Side-chain changes in a minibinder against a helix-turn-helix protein

The target was a helix-turn-helix protein from Hyphomicrobiales.

Target sequence: MVNRFQVCAARGWLGISQQELADLSGVAKRTIAHLETGDRIPHDRTLRDIQQALESRGVEFVFENGRGIGLRVHSPDWMDLRK

Starting binder sequence: MSREERLRELREALEEFSRETGIELSESQKREAEEFYEFFGDISADELREIIRRAIEMTKRNGGKQPIEHIYALMLIYVYNQ

All structures and binding outcomes here were computed, not measured.

The starting binder served as the first template and received Glu35Arg, Phe39Leu and Glu69Asp. Glu35 and Glu69 had formed salt bridges with target Arg4 and Arg11, and Phe39 had touched target Arg67. The predicted effect on binding was unfavorable. No reliable pose emerged, but reversing a charge beside target Arg4 may have contributed.

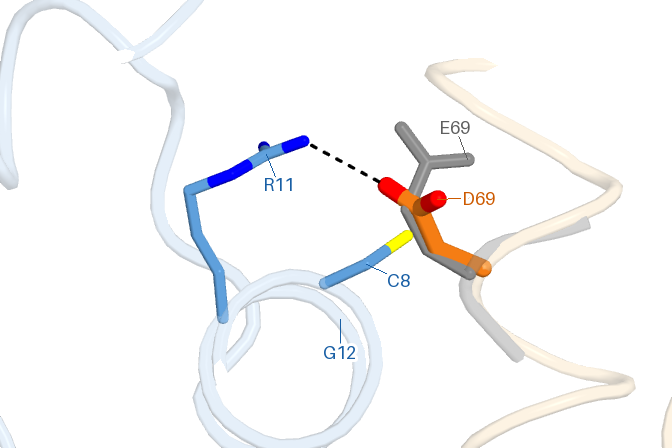
Glu69Asp is shown with the old side chain gray, the new one orange, and target Cys8, Arg11 and Gly12 blue. Each close-up shows one of several predicted models, with close polar atoms joined by dashes; the description keeps to bonds found in a majority of the models.

Glu32Ser, Phe40Val and Arg61Ser replaced residues that had respectively paired with target Arg4, covered Ile69 and grazed Arg82. In binding, these changes were predicted to leave the variant roughly on par with the template. Only Ser32 still brushed the target, suggesting that the old contacts mattered little. The template was kept.

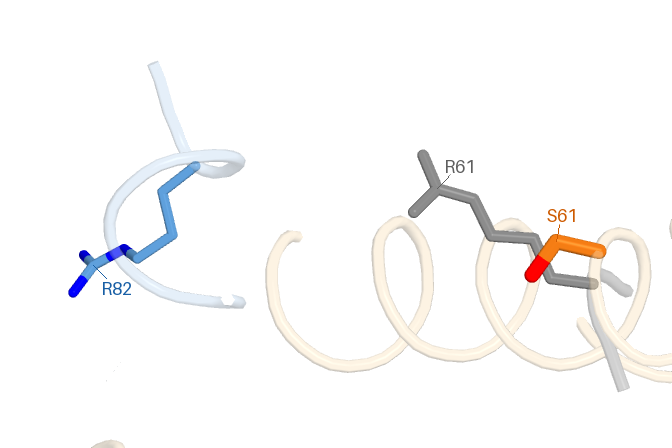
Arg61Ser is shown beside target Arg82.

The next variant combined Phe40Leu, Arg61Lys, Ala73Ile and Ile77Ala. In binder helix 4, Ala73 had rested against target Ala9 and Trp13, and Ile77 against target Trp13, Leu71, Val73 and Trp78. All told, the variant was predicted to bind more weakly. Its placement was uncertain; it may have crowded one hydrophobic site while emptying another.

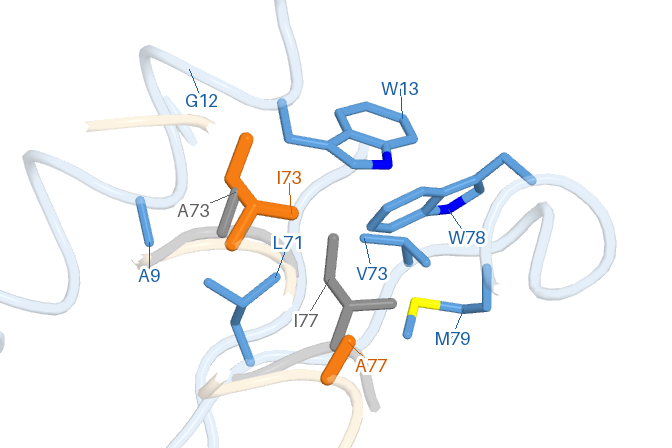
Ala73Ile and Ile77Ala are shown with target Ala9, Trp13, Leu71, Val73 and Trp78.

Glu50Gln, Arg54Asn, Gln66Ile and Asn81Met followed. Glu50 had skimmed target Met79, while the other three had hydrogen-bonded with target Met79, Ile16 and Trp78, respectively. The variant was expected to bind less strongly. It could not be placed reliably, so lost polar contacts remained only a possible cause.

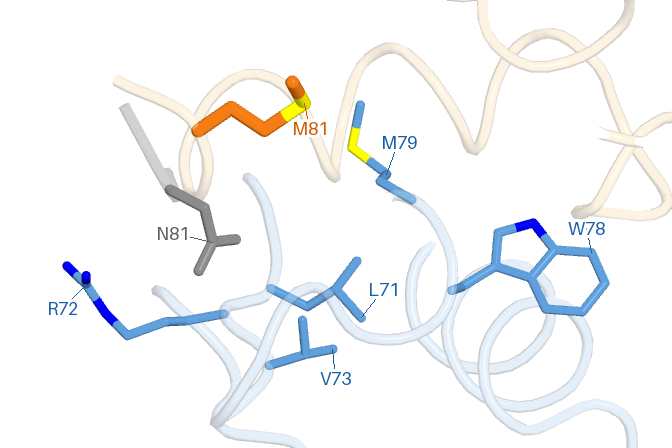
Asn81Met is shown near target Leu71, Arg72 and Trp78.

Arg54Tyr and Leu74Gln altered residues lying against target Met79 and Trp78. The variant was modelled as about as effective a binder as the template, which was retained. Its pose was too uncertain to explain this tolerance.

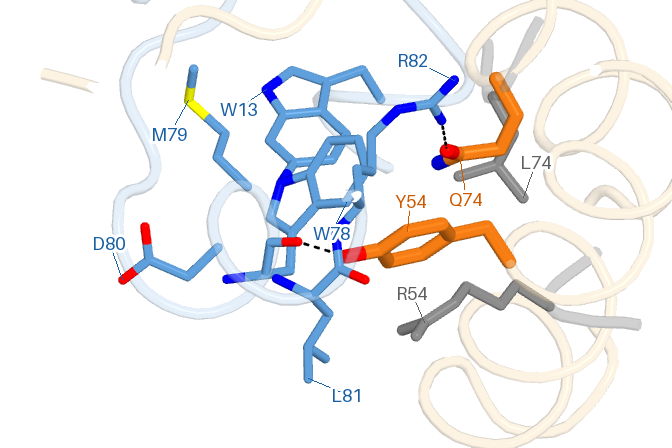
Arg54Tyr and Leu74Gln are shown with target Trp13, Trp78 and Met79.

His70Ile, Leu74Gln, Tyr78Phe and Tyr80Asn all fell in helix 4. His70 had covered target Gly12, Leu74 and Tyr78 had touched target Trp78, and Tyr80 had spanned target Val62, Ile69 and Gly70. For predicted binding, the set was highly beneficial, and it became the template. Ile70 stayed over target Gly12, while Phe78 made no lasting contact. Gln74 and Asn80 hydrogen-bonded to the target backbone at Trp78 and Leu71. Their amides plausibly suited exposed backbone groups, although no single change could be credited.

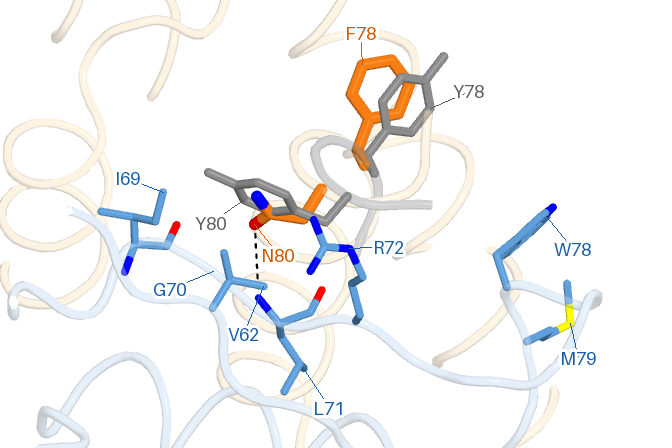
Tyr80Asn and Tyr78Phe are shown with target Val62, Ile69, Gly70, Leu71 and Trp78.

Glu35Ala and Tyr72Gly came next. Glu35 had paired with target Arg4, and Tyr72 had lain on target Cys8 and Ala9. The computed effect on binding was favorable, and both were carried forward. Ala35 met target Phe5, Gly72 scarcely reached target Ala9, and binder Glu32 and Phe36 engaged target Arg4 and Cys8. Asn80 gained a hydrogen bond to the backbone of target Ile69. Removing bulk may have let binder helices 2 and 4 settle better against the target helix.

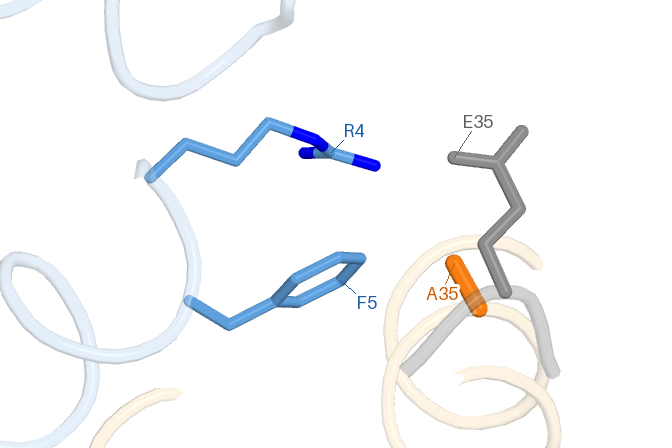
Glu35Ala is shown beside target Arg4 and Phe5.

In helix 2, Ala35Phe and Phe39Leu changed two neighbors of target Phe5, with Phe39 also having contacted target Arg67. The pair made the variant far inferior to the template in predicted binding. No dependable pose was found; crowding at position 35 or loss of the ring at 39 could have been responsible.

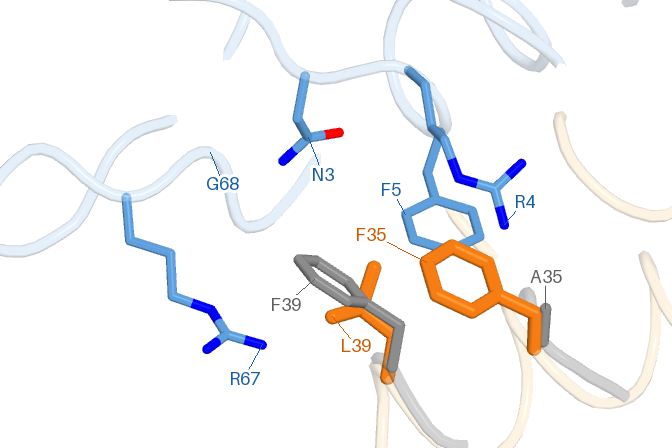
Ala35Phe and Phe39Leu are overlaid on the template's pose near target Arg4, Phe5 and Arg67.

Phe40Val, Arg54Tyr and Asn81Ser were then combined. Phe40 had touched target Phe5 and Ile69, Asn81 had engaged target Leu71 and Arg72, and Arg54 no longer had a stable partner. Overall, the variant was predicted to bind more strongly, and it became the template. None of the new residues held a persistent contact, but binder Phe39 gained one with target Ile69. The smaller Val40 perhaps made room for that ring, though the contacts did not fully explain the gain.

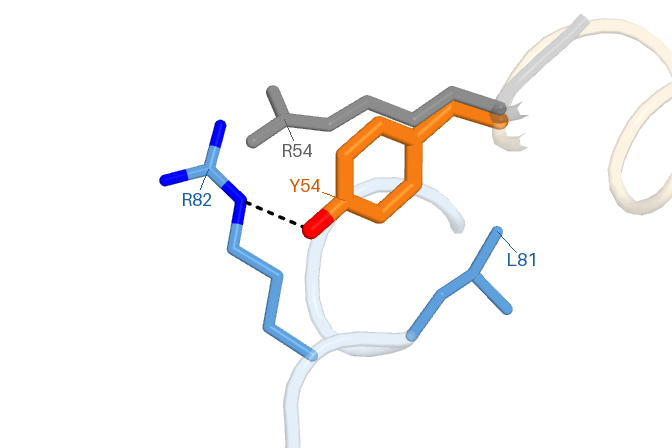
Arg54Tyr is shown with target Leu81 and Arg82.

Another variant carried Lys30Ile, Ala35Glu, Ala45Val and Arg61Ala. Of the old residues, only Ala35 and Arg61 had consistently touched the target, at Phe5 and Leu81. It was expected to bind about as strongly as the template and was not adopted. Ala61 met target Trp78. Glu35 formed a salt bridge with target Arg4 while binder Glu32 lost its own, so one pairing may simply have replaced another.

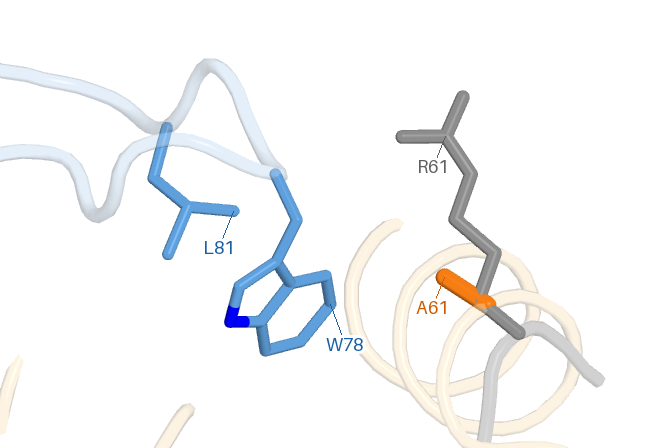
Arg61Ala is shown with target Trp78 and Leu81.

Glu50Gln, Gln66Glu and Leu76Gln were tested together. Glu50 had lacked a regular partner, Gln66 had bonded to the backbone of target Ile16, and Leu76 had nestled among target Gln6, Ala9 and Gly70. The variant was modelled as a much weaker binder than the template. Its pose was unresolved, but burying a polar group at 76 or losing a hydrogen-bond donor at 66 could have been costly.

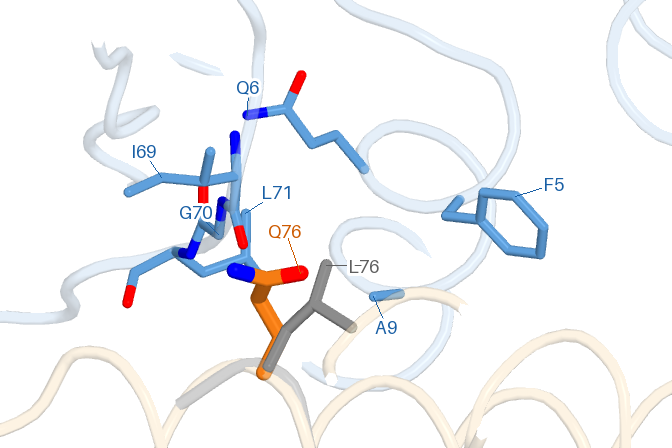
Leu76Gln is overlaid on the template's pose among target Gln6, Ala9 and Gly70.

Phe39Glu and Tyr54Arg replaced a ring lying against target Asn3, Phe5 and Ile69 and a tyrosine without lasting contacts. For predicted binding, the pair was severely detrimental. No trustworthy pose resulted. Since earlier templates had carried Arg54, a charge on the largely hydrophobic patch facing position 39 was the likelier cause.

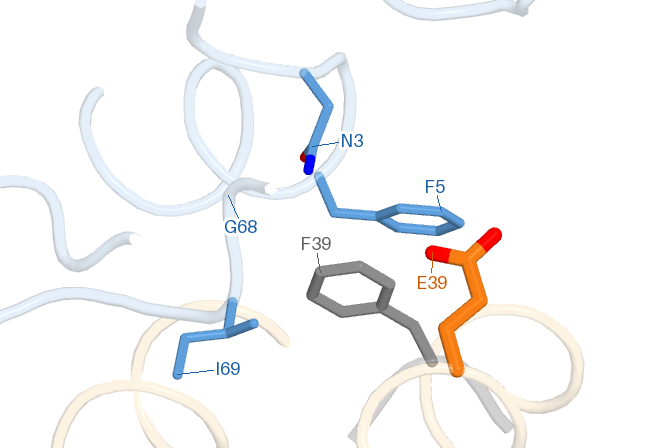
Phe39Glu is overlaid on the template's pose beside target Asn3, Phe5 and Ile69.

Phe39Val, Tyr54Glu, Met58Thr and Leu76Ser spanned three helices. Met58 had contacted target Trp13 and Trp78, while Phe39 and Leu76 had occupied the sites just described. The predicted effect on binding was strongly unfavorable. New contacts could not be assigned, but shrinking three hydrophobic side chains probably removed too much buried surface.

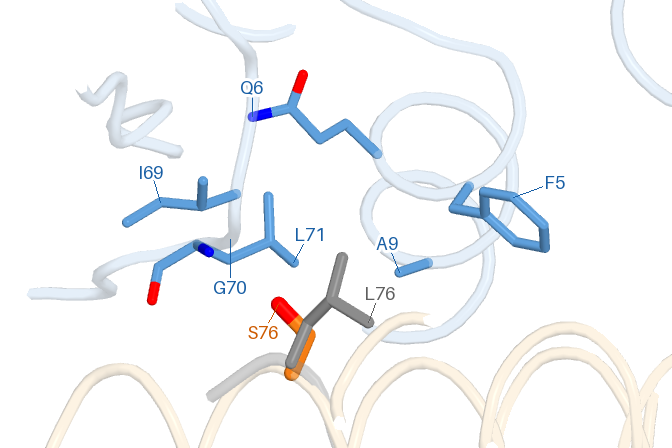
Leu76Ser is overlaid on the template's pose among target Gln6, Ala9 and Gly70.

Phe36Tyr was paired with Asn80Asp. Phe36 had leaned on target Phe5 and Cys8; Asn80 had touched target Val62 and Gly70 and hydrogen-bonded with target Ile69 and Arg72. In computed binding, the pair left the variant far inferior to the template. Tyr36 nevertheless added hydrogen bonds to the target backbone at Phe5 and Ala9, and Asp80 traded the asparagine's contacts for a salt bridge with target Arg72. These bonds may not have repaid the cost of burying a hydroxyl and losing an amide donor.

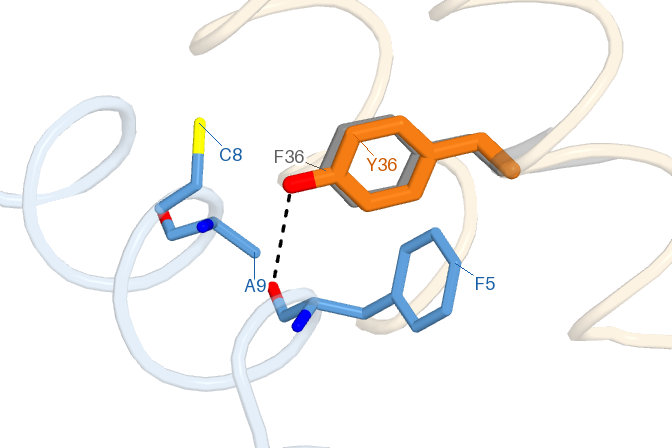
Phe36Tyr is shown with target Phe5, Cys8 and Ala9.

Phe39Leu and Glu69Ala altered the ring against target Asn3, Phe5 and Ile69 and the acid paired with target Arg11. Taken together, they were predicted to weaken binding. Leu39 reached only target Phe5, and Ala69 still touched target Cys8 but offered no salt bridge. Either loss could have mattered, and a new hydrogen bond from binder Gln66 to target Arg11 apparently did not compensate.

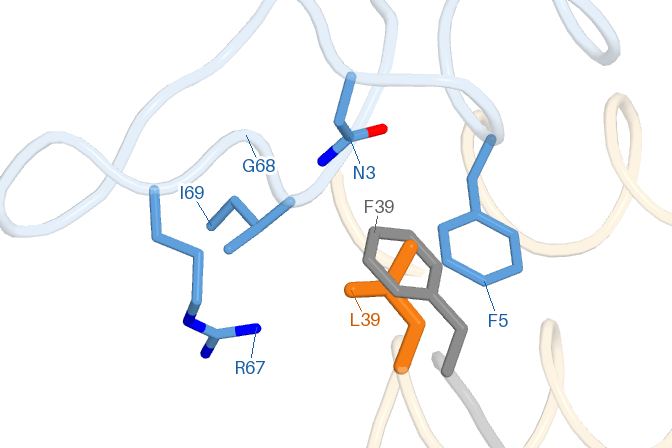
Phe39Leu is shown with target Asn3, Phe5 and Ile69.

Phe36Trp and Gly72Trp changed the ring against target Phe5 and Cys8 and the glycine just within reach of target Ala9. The variant was expected to bind far less strongly. It had no well-defined pose, and two indole rings probably exceeded the room beside the target helix.

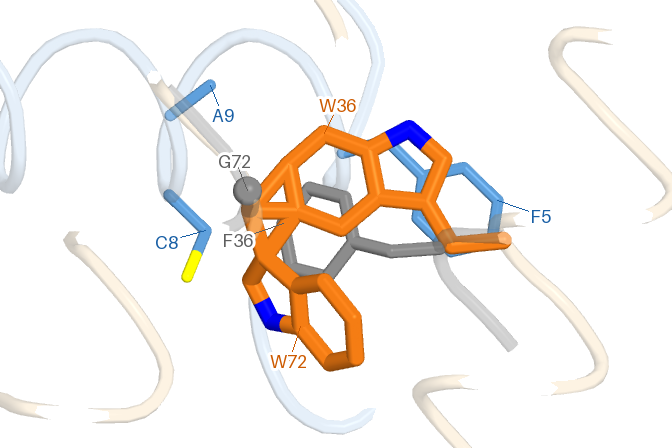
Phe36Trp and Gly72Trp are shown with target Phe5, Cys8 and Ala9.

The best design, predicted to bind far better than the start and with a confidently modelled interface, carried Glu35Ala, Phe40Val, Arg54Tyr, His70Ile, Tyr72Gly, Leu74Gln, Tyr78Phe, Tyr80Asn and Asn81Ser.

Final binder sequence: MSREERLRELREALEEFSRETGIELSESQKREAEAFYEFVGDISADELREIIRYAIEMTKRNGGKQPIEIIGAQMLIFVNSQ

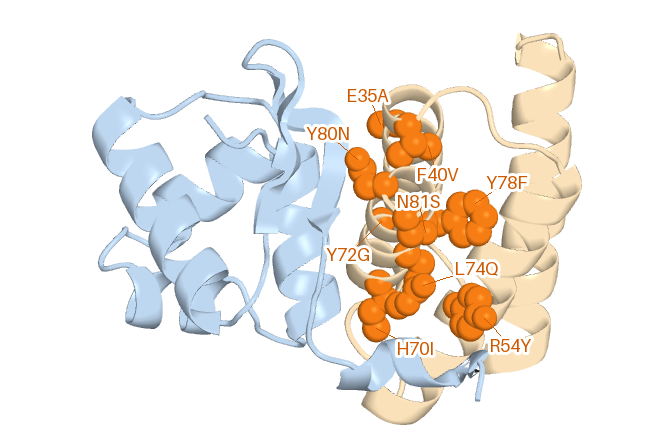
The final complex is shown with the target pale blue, the binder pale orange, and side chains differing from the start as orange spheres.

The predictions favored a close-fitting hydrophobic interface, although every variant combined changes and individual preferences were therefore inferred. Binder helix 2 supplied phenylalanines at 36 and 39 around target Phe5. Helix 4 set Ile70 over target Gly12, the small Ala73 against target Ala9 and Trp13, and the aliphatic Leu76 and Ile77 between the target's helix and strand. Met58 in helix 3 covered target Trp13 and Trp78. Around this core, the favored design had acids at 32 and 69 for target Arg4 and Arg11, neutral amides at 66 and 80 for the target backbone, and small residues at 35, 40 and 72, though glutamate appeared tolerable at 35. The predictions disfavored variants that replaced either phenylalanine, made 76 polar, shortened 69 or 77, put acids at 66 or 80, or added large hydrophobic groups at 35, 72 or 73.